# Minibinder mutations against SPINDLY

The target is the UDP-N-acetylglucosamine--peptide N-acetylglucosaminyltransferase SPINDLY from Kickxellaceae, possibly a single domain of it.

Target sequence: MLQEAQESMAFGASLLTQGDASSALTHISRSLQLHPTADAHYNMGICQYMLKDTDKALDHWHKSLSLDPNQADVYVSLGNIYFMSKKDPQQAISYMTKAQELAPKDPEIMFNLACMQESTGGLEPAIQLYEKAVEHGLEKAKTYLRNAVAKQMAQKSSK

Starting binder sequence: MSEDDKEPDGIVERINWLLKKRPDLKEEFEERRKKYKKKGPEKGLRFLLRQLFTLEMIQFKDQ

This is the structural model for those sequences.
Amino acid sequence: MLQEAQESMAFGASLLTQGDASSALTHISRSLQLHPTADAHYNMGICQYMLKDTDKALDHWHKSLSLDPNQADVYVSLGNIYFMSKKDPQQAISYMTKAQELAPKDPEIMFNLACMQESTGGLEPAIQLYEKAVEHGLEKAKTYLRNAVAKQMAQKSSK
Amino acid sequence: MSEDDKEPDGIVERINWLLKKRPDLKEEFEERRKKYKKKGPEKGLRFLLRQLFTLEMIQFKDQ
């Protein structure tokens, strides 16, 4: 039973990676039915997200957190959906901040949070986060840091 | 609705589609994949989703 659930999940994850979310849904659903874990709910949420069913993705990700509230990846996914799909940047920042608390050295989280902060007018916290992301090896953050610093300098120069 | 994206269904295809728009980022993303070794289909999926989210954020910032 547990081994079958793990095999179904691995196959479903492989199908998602290959672009067959409809077939993946069948195998991930089987895995979830056999062994309803926090990880299984998270992976089902990924599947629903790839199928464009945002509401089902959110339901599964919240269920995942009810079973294990200490999953940075789930908060990253919630942050992305709230920012991109729900157009609610304040809620997105809240989720991404939680992800940063759980994975404080992750430069991808720093970068995404910086972008969200900048979009809501939080230029100073965004610059700090871009700096940390560069420090932790995220090369792509250098351009965004440079642009944000230039924006800050331009704001200080205007009267 | 706010979804104006014509992305492919698969995660890898969506990543490649976004990188096609930003070819200057290909080397960095490929180097990060080399440093972050896949340890099976589930971990691989989650790493790829993280790359996708970052590329979607970059697309948002660039618009």
């Amino acid at each position: 039973m547990l081994q079958e659930a793990q095999e179904s999940m691995a196959f479903g994850a492989s199908l998602l990676t290959q672009g067959d979310a409809s077939s993946a849904l069948t195998h991930i659903s089987r895995s979830l039915q056999l062994h309803p874990t926090a990880d299984a709910h998270y992976n089902m949420g990924i599947c629903q997200y790839m199928l464009k069913d945002t509401d089902k993705a959110l339901d599964h990700w919240h269920k995942s957190l009810s079973l294990d509230p200490n999953q940075a990846d789930v908060y990253v996914s919630l942050g992305n959906i709230y920012f991109m799909s729900k157009k609610d940047p304040q809620q997105a920042i809240s989720y991404m901040t939680k992800a940063q608390e759980l994975a404080p050295k992750d430069p991808e989280i720093m970068f995404n949070l910086a972008c969200m902060q900048e979009s809501t007018g939080g230029l100073e916290p965004a610059i700090q986060l871009y700096e940390k992301a560069v420090e932790h090896g995220l090369e792509k953050a250098k351009t965004y840091l440079r642009n944000a610093v230039a924006k800050q300098m331009a704001q200080k120069s205007s009267k | 609705m706010s979804e104006d994206d014509k992305e492919p269904d698969g995660i890898v295809e969506r990543i490649n589609w976004l990188l096609k728009k930003r070819p200057d980022l290909k080397e960095e993303f490929e180097e990060r994949r080399k440093k972050y070794k896949k340890k099976g289909p589930e971990k691989g999926l989650r790493f790829l989703l993280r790359q996708l989210f970052t590329l979607e954020m970059i697309q948002f910032k660039d618009q």

Every structure and binding effect here is a computed estimate, and nothing has been measured.

## 1. F60Y

Here is the call for F60Y: predicted binding is flat. Binder residue 60, near the end of helix 3, rests against the target's Phe83 and Met84 with either ring. The added hydroxyl finds no partner, and the starting design remains the running best.

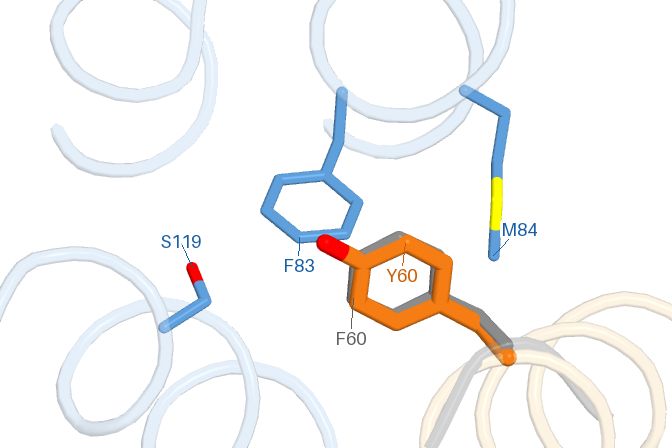
F60Y beside target Phe83, Met84 and Ser119, with the old side chain gray, the new one orange and target residues blue. Here and below, any dashes link polar atoms that lie close in one sampled model; the text counts only contacts that most of the models share.

## 2. G10A+F60Y

Set against the running best, G10A+F60Y is predicted to match it. The binder's loop residue Gly10 only grazes the target, whereas alanine meets target Gln18 and Gly19. Tyr60 behaves as before. Binder contacts with target Lys140 and Tyr144 drop away, perhaps offsetting the closer loop. Neither mutation is kept.

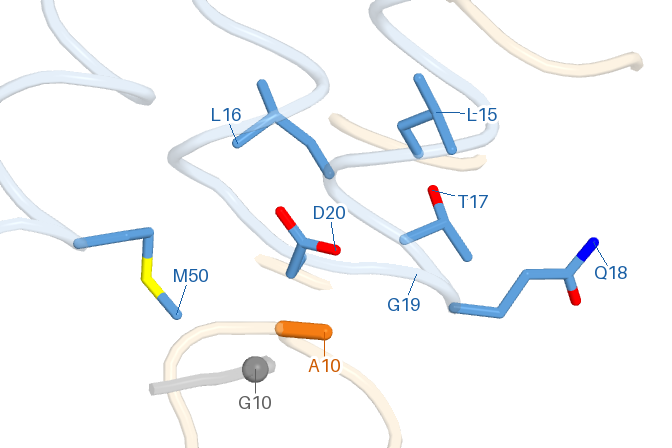
G10A with target Leu15 through Asp20 and Met50.

## 3. G10I+E13H

The verdict on G10I+E13H is a predicted neutral effect on binding. The binder's Ile10 leans on target Gly19, while His13 in helix 1 gives up glutamate's faint contact. Both positions appear peripheral, and the running best stands.

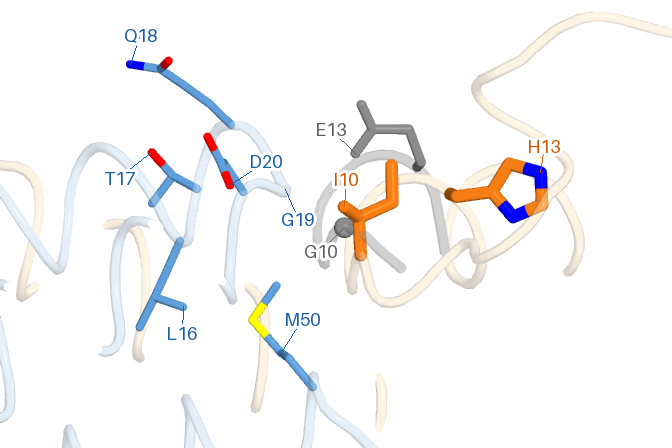
G10I+E13H near target Leu16 through Asp20 and Met50.

## 4. F29K+R50L

For the binder in complex with the target, F29K+R50L is predicted to reduce affinity. Arg50 in binder helix 3 forms salt bridges to target Asp73 and Asp106, which leucine cannot do; it merely touches target Glu108. In binder helix 2, Lys29 pairs with Glu108 but puts a positive charge near target Lys140, where phenylalanine used to rest. Stripping the acidic patch of its arginine is a likely cost, though either mutation could contribute. Both are dropped.

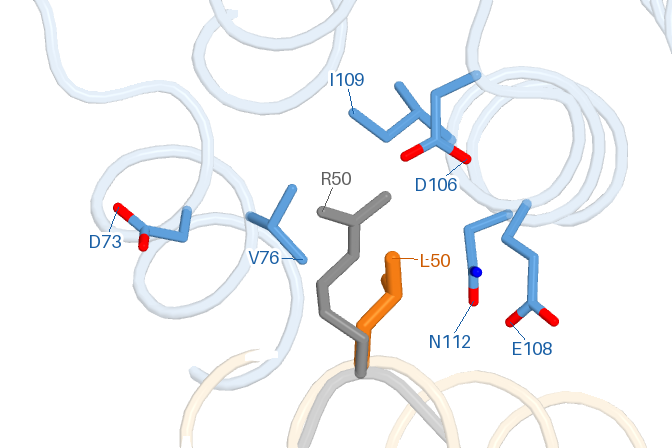
R50L among target Asp73, Val76, Asp106, Glu108, Ile109 and Asn112.

## 5. R32G+L49H

The call for R32G+L49H is that predicted binding stays flat. Glycine in binder helix 2 loses Arg32's salt bridge to target Glu108, but also its unfavorable proximity to target Lys140. In helix 3, His49 extends leucine's contact with target Ile46 to target Tyr49 and Trp61, and hydrogen-bonds to Ser77. Gains and losses may cancel, and the pair is not kept.

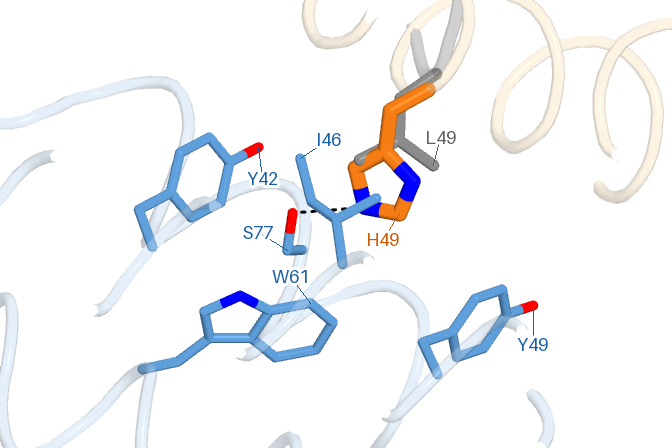
L49H with target Tyr42, Ile46, Tyr49, Trp61 and Ser77.

## 6. T54Y

Compared with the running best, T54Y is predicted to outperform it. Thr54 in binder helix 3 hydrogen-bonds to target Glu108 and Asn112. Tyrosine surrenders those bonds, keeps contact with target Phe111 and Lys140, and reaches Leu138. Covering this largely nonpolar surface with a ring is plausibly worth more than the small polar contacts. Binder Ile11 and Val12 also gain backbone hydrogen bonds to target Leu16 and Thr17, far from the mutation. T54Y becomes the running best.

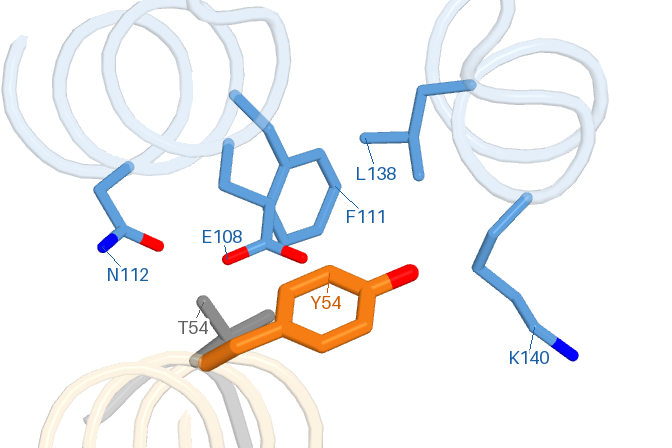
T54Y with target Glu108, Phe111, Asn112, Leu138 and Lys140.

## 7. K61M

The verdict for K61M: computed to be neutral for binding. Lys61, at the end of binder helix 3, forms a salt bridge with target Glu118 but also sits near target Lys151. Methionine removes attraction and repulsion together while still lying against target Cys115 and Tyr144, which may explain the even trade. Lysine stays.

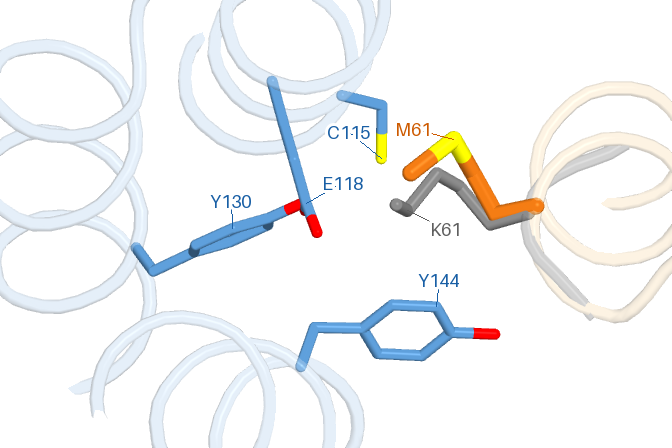
K61M with target Cys115, Glu118, Tyr130 and Tyr144.

## 8. R14Y+L52W

In the modelled complex, R14Y+L52W is an affinity-reducing change. Arg14 in binder helix 1 touches target Met50 and hydrogen-bonds to its backbone, whereas tyrosine makes no lasting contact. In helix 3, Trp52 adds target Tyr49 to leucine's contact with Met50. The backbone bonds of binder Ile11 and Val12 also vanish. Either the lost arginine or the bulky indole might unsettle this edge, and both mutations are discarded.

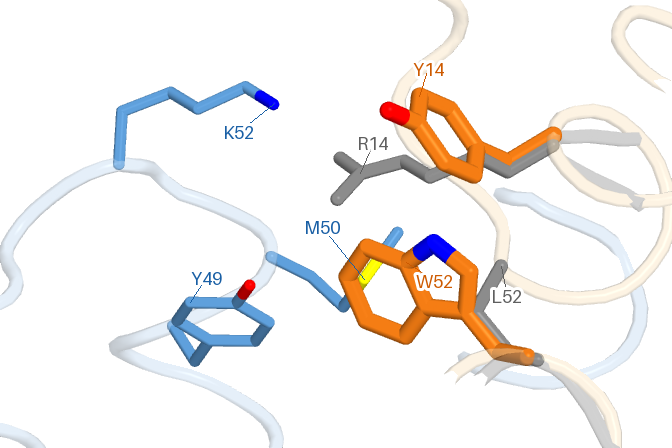
R14Y+L52W around target Tyr49, Met50 and Lys52.

## 9. G10W

Here is the call for G10W: predicted binding is down. Tryptophan in the binder's loop meets target Gln18 and Gly19, while neighboring Ile11 loses its backbone bond to target Leu16. Alanine and isoleucine were tolerated here in earlier pairs, so the trouble may be the size of the indole rather than the loss of glycine. Gly10 stays.

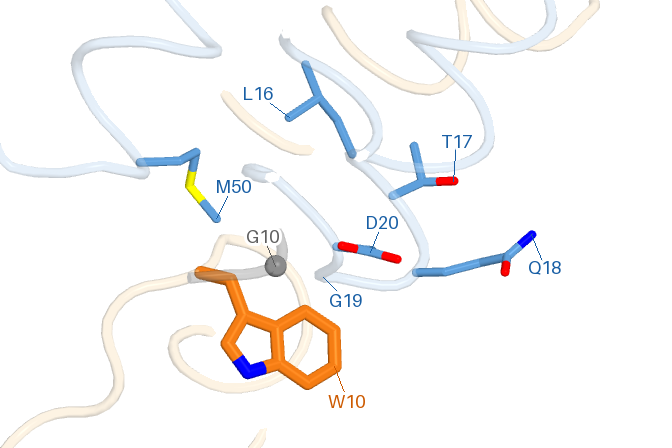
G10W beside target Leu16 through Asp20 and Met50.

## 10. D9R+F53T

Against the running best, D9R+F53T is expected to underperform. In the binder's loop, Arg9 trades aspartate's hydrogen bond to the backbone of target Ala21 for contact with target Leu51. In helix 3, Phe53 spans target Tyr49, Val76, Ser77 and Asn80, but threonine reaches only Asn80. A short, branched side chain may leave this site underfilled, although the loop mutation could share the blame. Neither is kept.

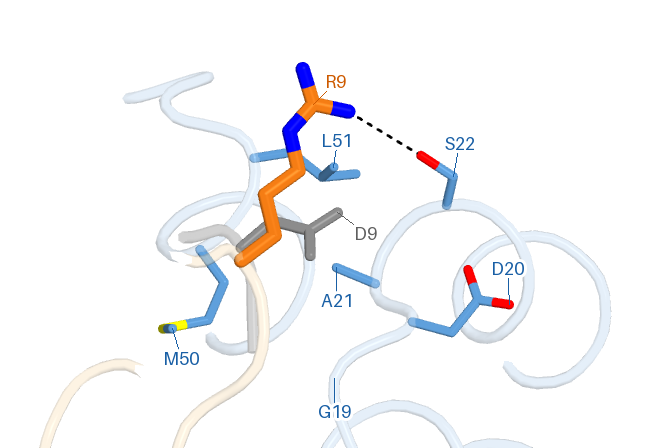
D9R near target Gly19 through Ser22, Met50 and Leu51.

## 11. Q51R

For Q51R, the predicted verdict is neutral for binding. Residue 51 in binder helix 3 turns its hydrogen bond with target Glu108 into a salt bridge. Other binder arginines already lie near this acidic patch, so another may add little. Glutamine stays.

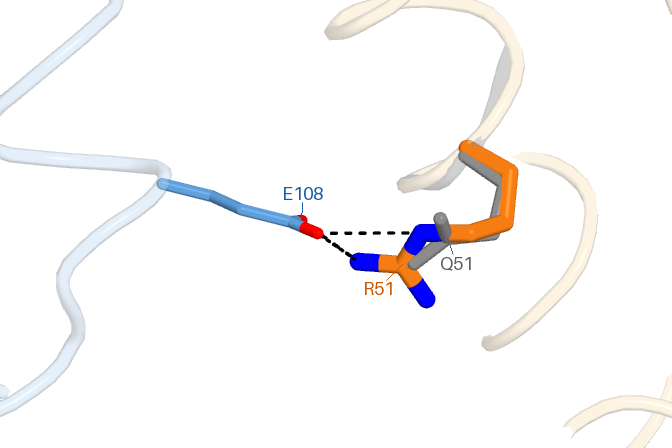
Q51R with target Glu108.

## 12. L49F+E56M

For the bound complex, L49F+E56M is predicted to enhance affinity. Both positions lie in binder helix 3. Phe49 keeps leucine's contact with target Ile46 and adds the rings of target Tyr49 and Trp61. Met56 gives up glutamate's hydrogen bonds to target Tyr49 and Asn80 and settles against Met84. Each mutation adds nonpolar contact, a plausible source of the gain, but neither is tested alone. Both join T54Y in the running best.

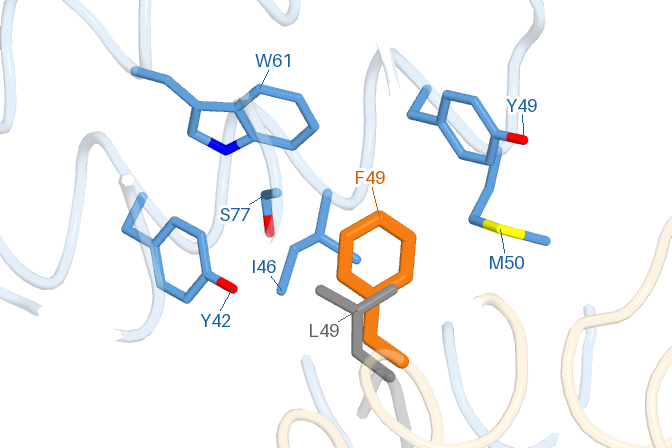
L49F with target Tyr42, Ile46, Tyr49, Met50, Trp61 and Ser77.

## 13. F60Y

The call for F60Y on this background: predicted binding is flat. Either ring at binder position 60 lies against target Phe83, and no other contact changes. The hydroxyl again seems dispensable, so phenylalanine stays.

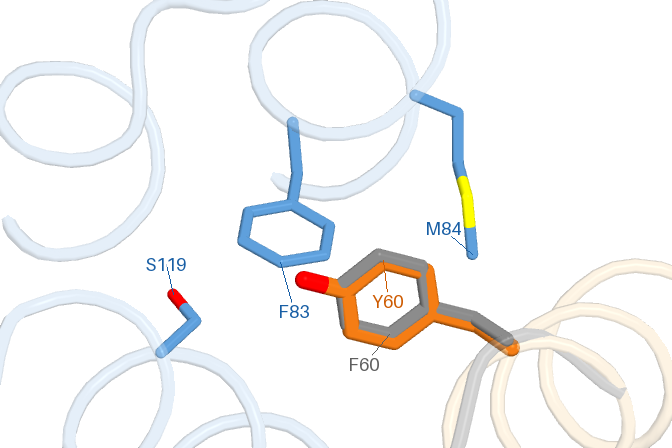
F60Y with target Phe83, Met84 and Ser119.

## 14. R33M+E42A

Relative to the running best, R33M+E42A is predicted to be a match. Arg33 in binder helix 2 only brushes target Thr17, and methionine has no stable partner. Early in helix 3, Ala42 loses glutamate's hydrogen bond to target Asn43 and most of its contact with Met9. Those interactions apparently carry little weight. The running best is unchanged.

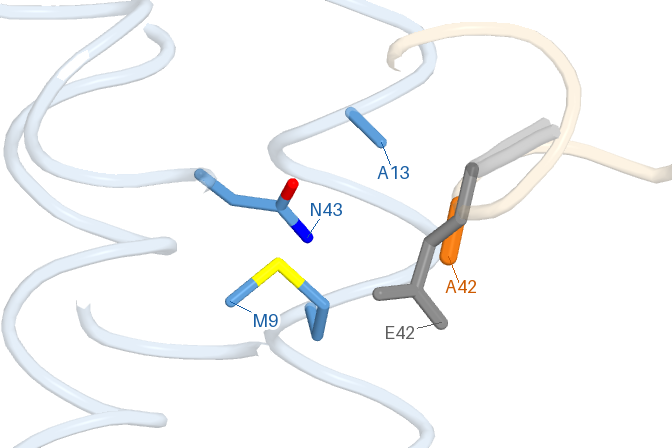
E42A near target Met9, Ala13 and Asn43.

## 15. E42I+K61M

The verdict on E42I+K61M is neutral for predicted binding. The binder's Ile42 exchanges the hydrogen bond to target Asn43 for nonpolar contact with Ala10, and still meets Met9. Binder Met61 lies along target Cys115, Glu118 and Tyr144 without lysine's salt bridge. Both ends of helix 3 seem to accept an uncharged substitute, but the pair is not kept.

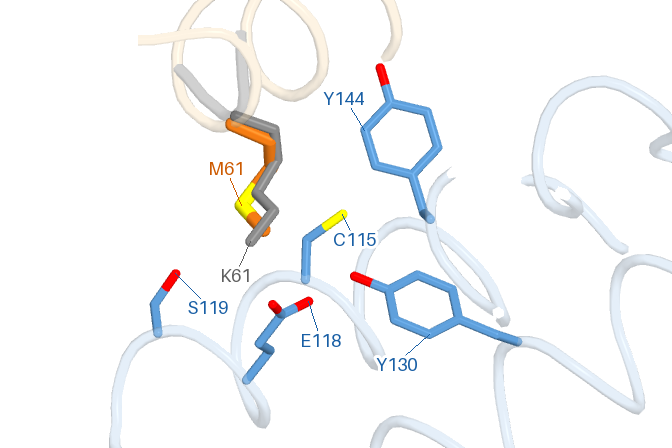
K61M with target Cys115, Glu118, Ser119, Tyr130 and Tyr144.

## 16. K61M

In complex with the target, the K61M variant is modelled as affinity-neutral. Binder residue 61 again loses both its attraction to target Glu118 and its repulsion from Lys151, with nothing else shifting. Its contact with target Cys115 and Tyr144 survives, suggesting that the charge is optional. The running best keeps lysine.

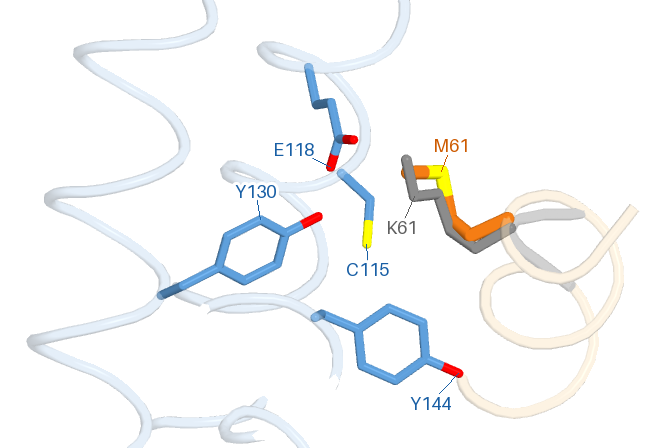
K61M among target Cys115, Glu118, Tyr130 and Tyr144.

## 17. D9P+L52M

Here is the call for D9P+L52M: expected binding is flat. Proline in the binder's loop removes the salt bridge that Asp9 now makes with target Lys52. In helix 3, Met52 sits more firmly on target Met50 than leucine does. The effects may be small or may cancel, and neither mutation is carried forward.

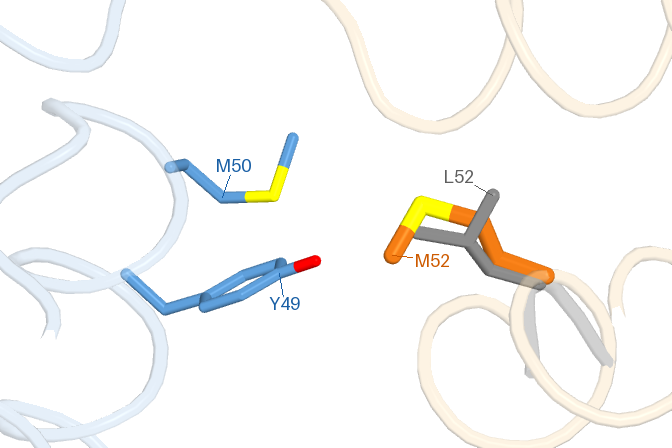
L52M beside target Tyr49 and Met50.

## 18. E42D+F49W

Placed beside the running best, E42D+F49W is predicted to match it. The binder's Asp42 leaves target Met9 and hydrogen-bonds to Gln6 as well as Asn43. Binder Trp49 keeps phenylalanine's contacts and adds a hydrogen bond to target Ser77, as histidine did, while binder Arg46 loses its hydrogen bonds to target Asp39 and Asn43. The site evidently has room for a larger ring, but the pair shows no net benefit and is not kept.

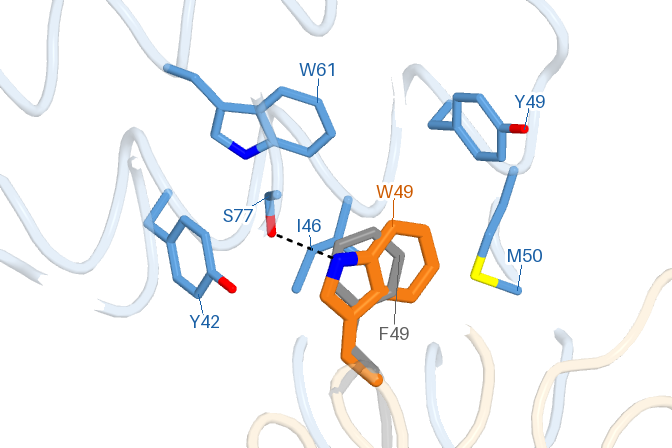
F49W with target Tyr42, Ile46, Tyr49, Met50, Trp61 and Ser77.

## 19. F53Q

The verdict for F53Q: predicted neutral for binding. The binder's Phe53 lies against target Tyr49, Asn80 and Ile81, whereas glutamine hydrogen-bonds to target Ser77 and Asn80. This partly polar site appears to accept either a ring or a side chain long enough to reach those partners. The shorter threonine, tried alongside D9R, offered neither. Phenylalanine stays.

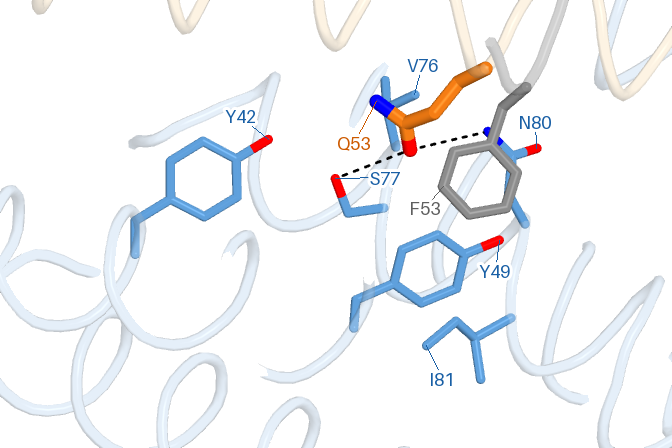
F53Q with target Tyr42, Tyr49, Val76, Ser77, Asn80 and Ile81.

## The resulting design

The best design overall is T54Y+L49F+E56M. It is predicted to bind better than the starting design, and its interface is modelled with confidence.

Final binder sequence: MSEDDKEPDGIVERINWLLKKRPDLKEEFEERRKKYKKKGPEKGLRFLFRQLFYLMMIQFKDQ

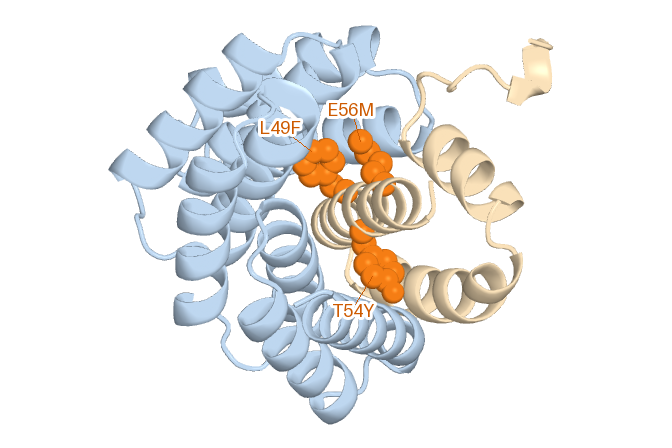
The whole final complex, with the target pale blue, the binder pale orange and the side chains that differ from the start as orange spheres.

## What this target wants from a binder

The predictions favor a long helix, here helix 3, with large nonpolar side chains along the target's hydrophobic patches. Binder position 54 suits tyrosine against target Phe111 and Leu138. A ring at binder position 49, facing target Ile46, Tyr49 and Trp61, is favored together with methionine at 56, facing target Met84. Binder Leu45, Met57 and Ile58 supply further nonpolar contact, though they were never varied. Position 53 takes phenylalanine or glutamine, and position 60 takes phenylalanine or tyrosine.

The modelled interface also pairs positive charges with the target's acidic residues: binder Arg46 with Asp39, and binder Arg50 with Asp73, Asp106 and Glu108. Charge seems optional at binder positions 42 and 61, and an extra arginine at 51 brings no predicted gain.

The predictions argue against tryptophan at binder loop position 10. They also disfavor F29K+R50L, R14Y+L52W and D9R+F53T, although no single mutation can be blamed within those pairs. The cautious reading is to keep Arg50 on the acidic patch, avoid crowding the edge near target Met50, and keep position 53 large enough to reach its partners.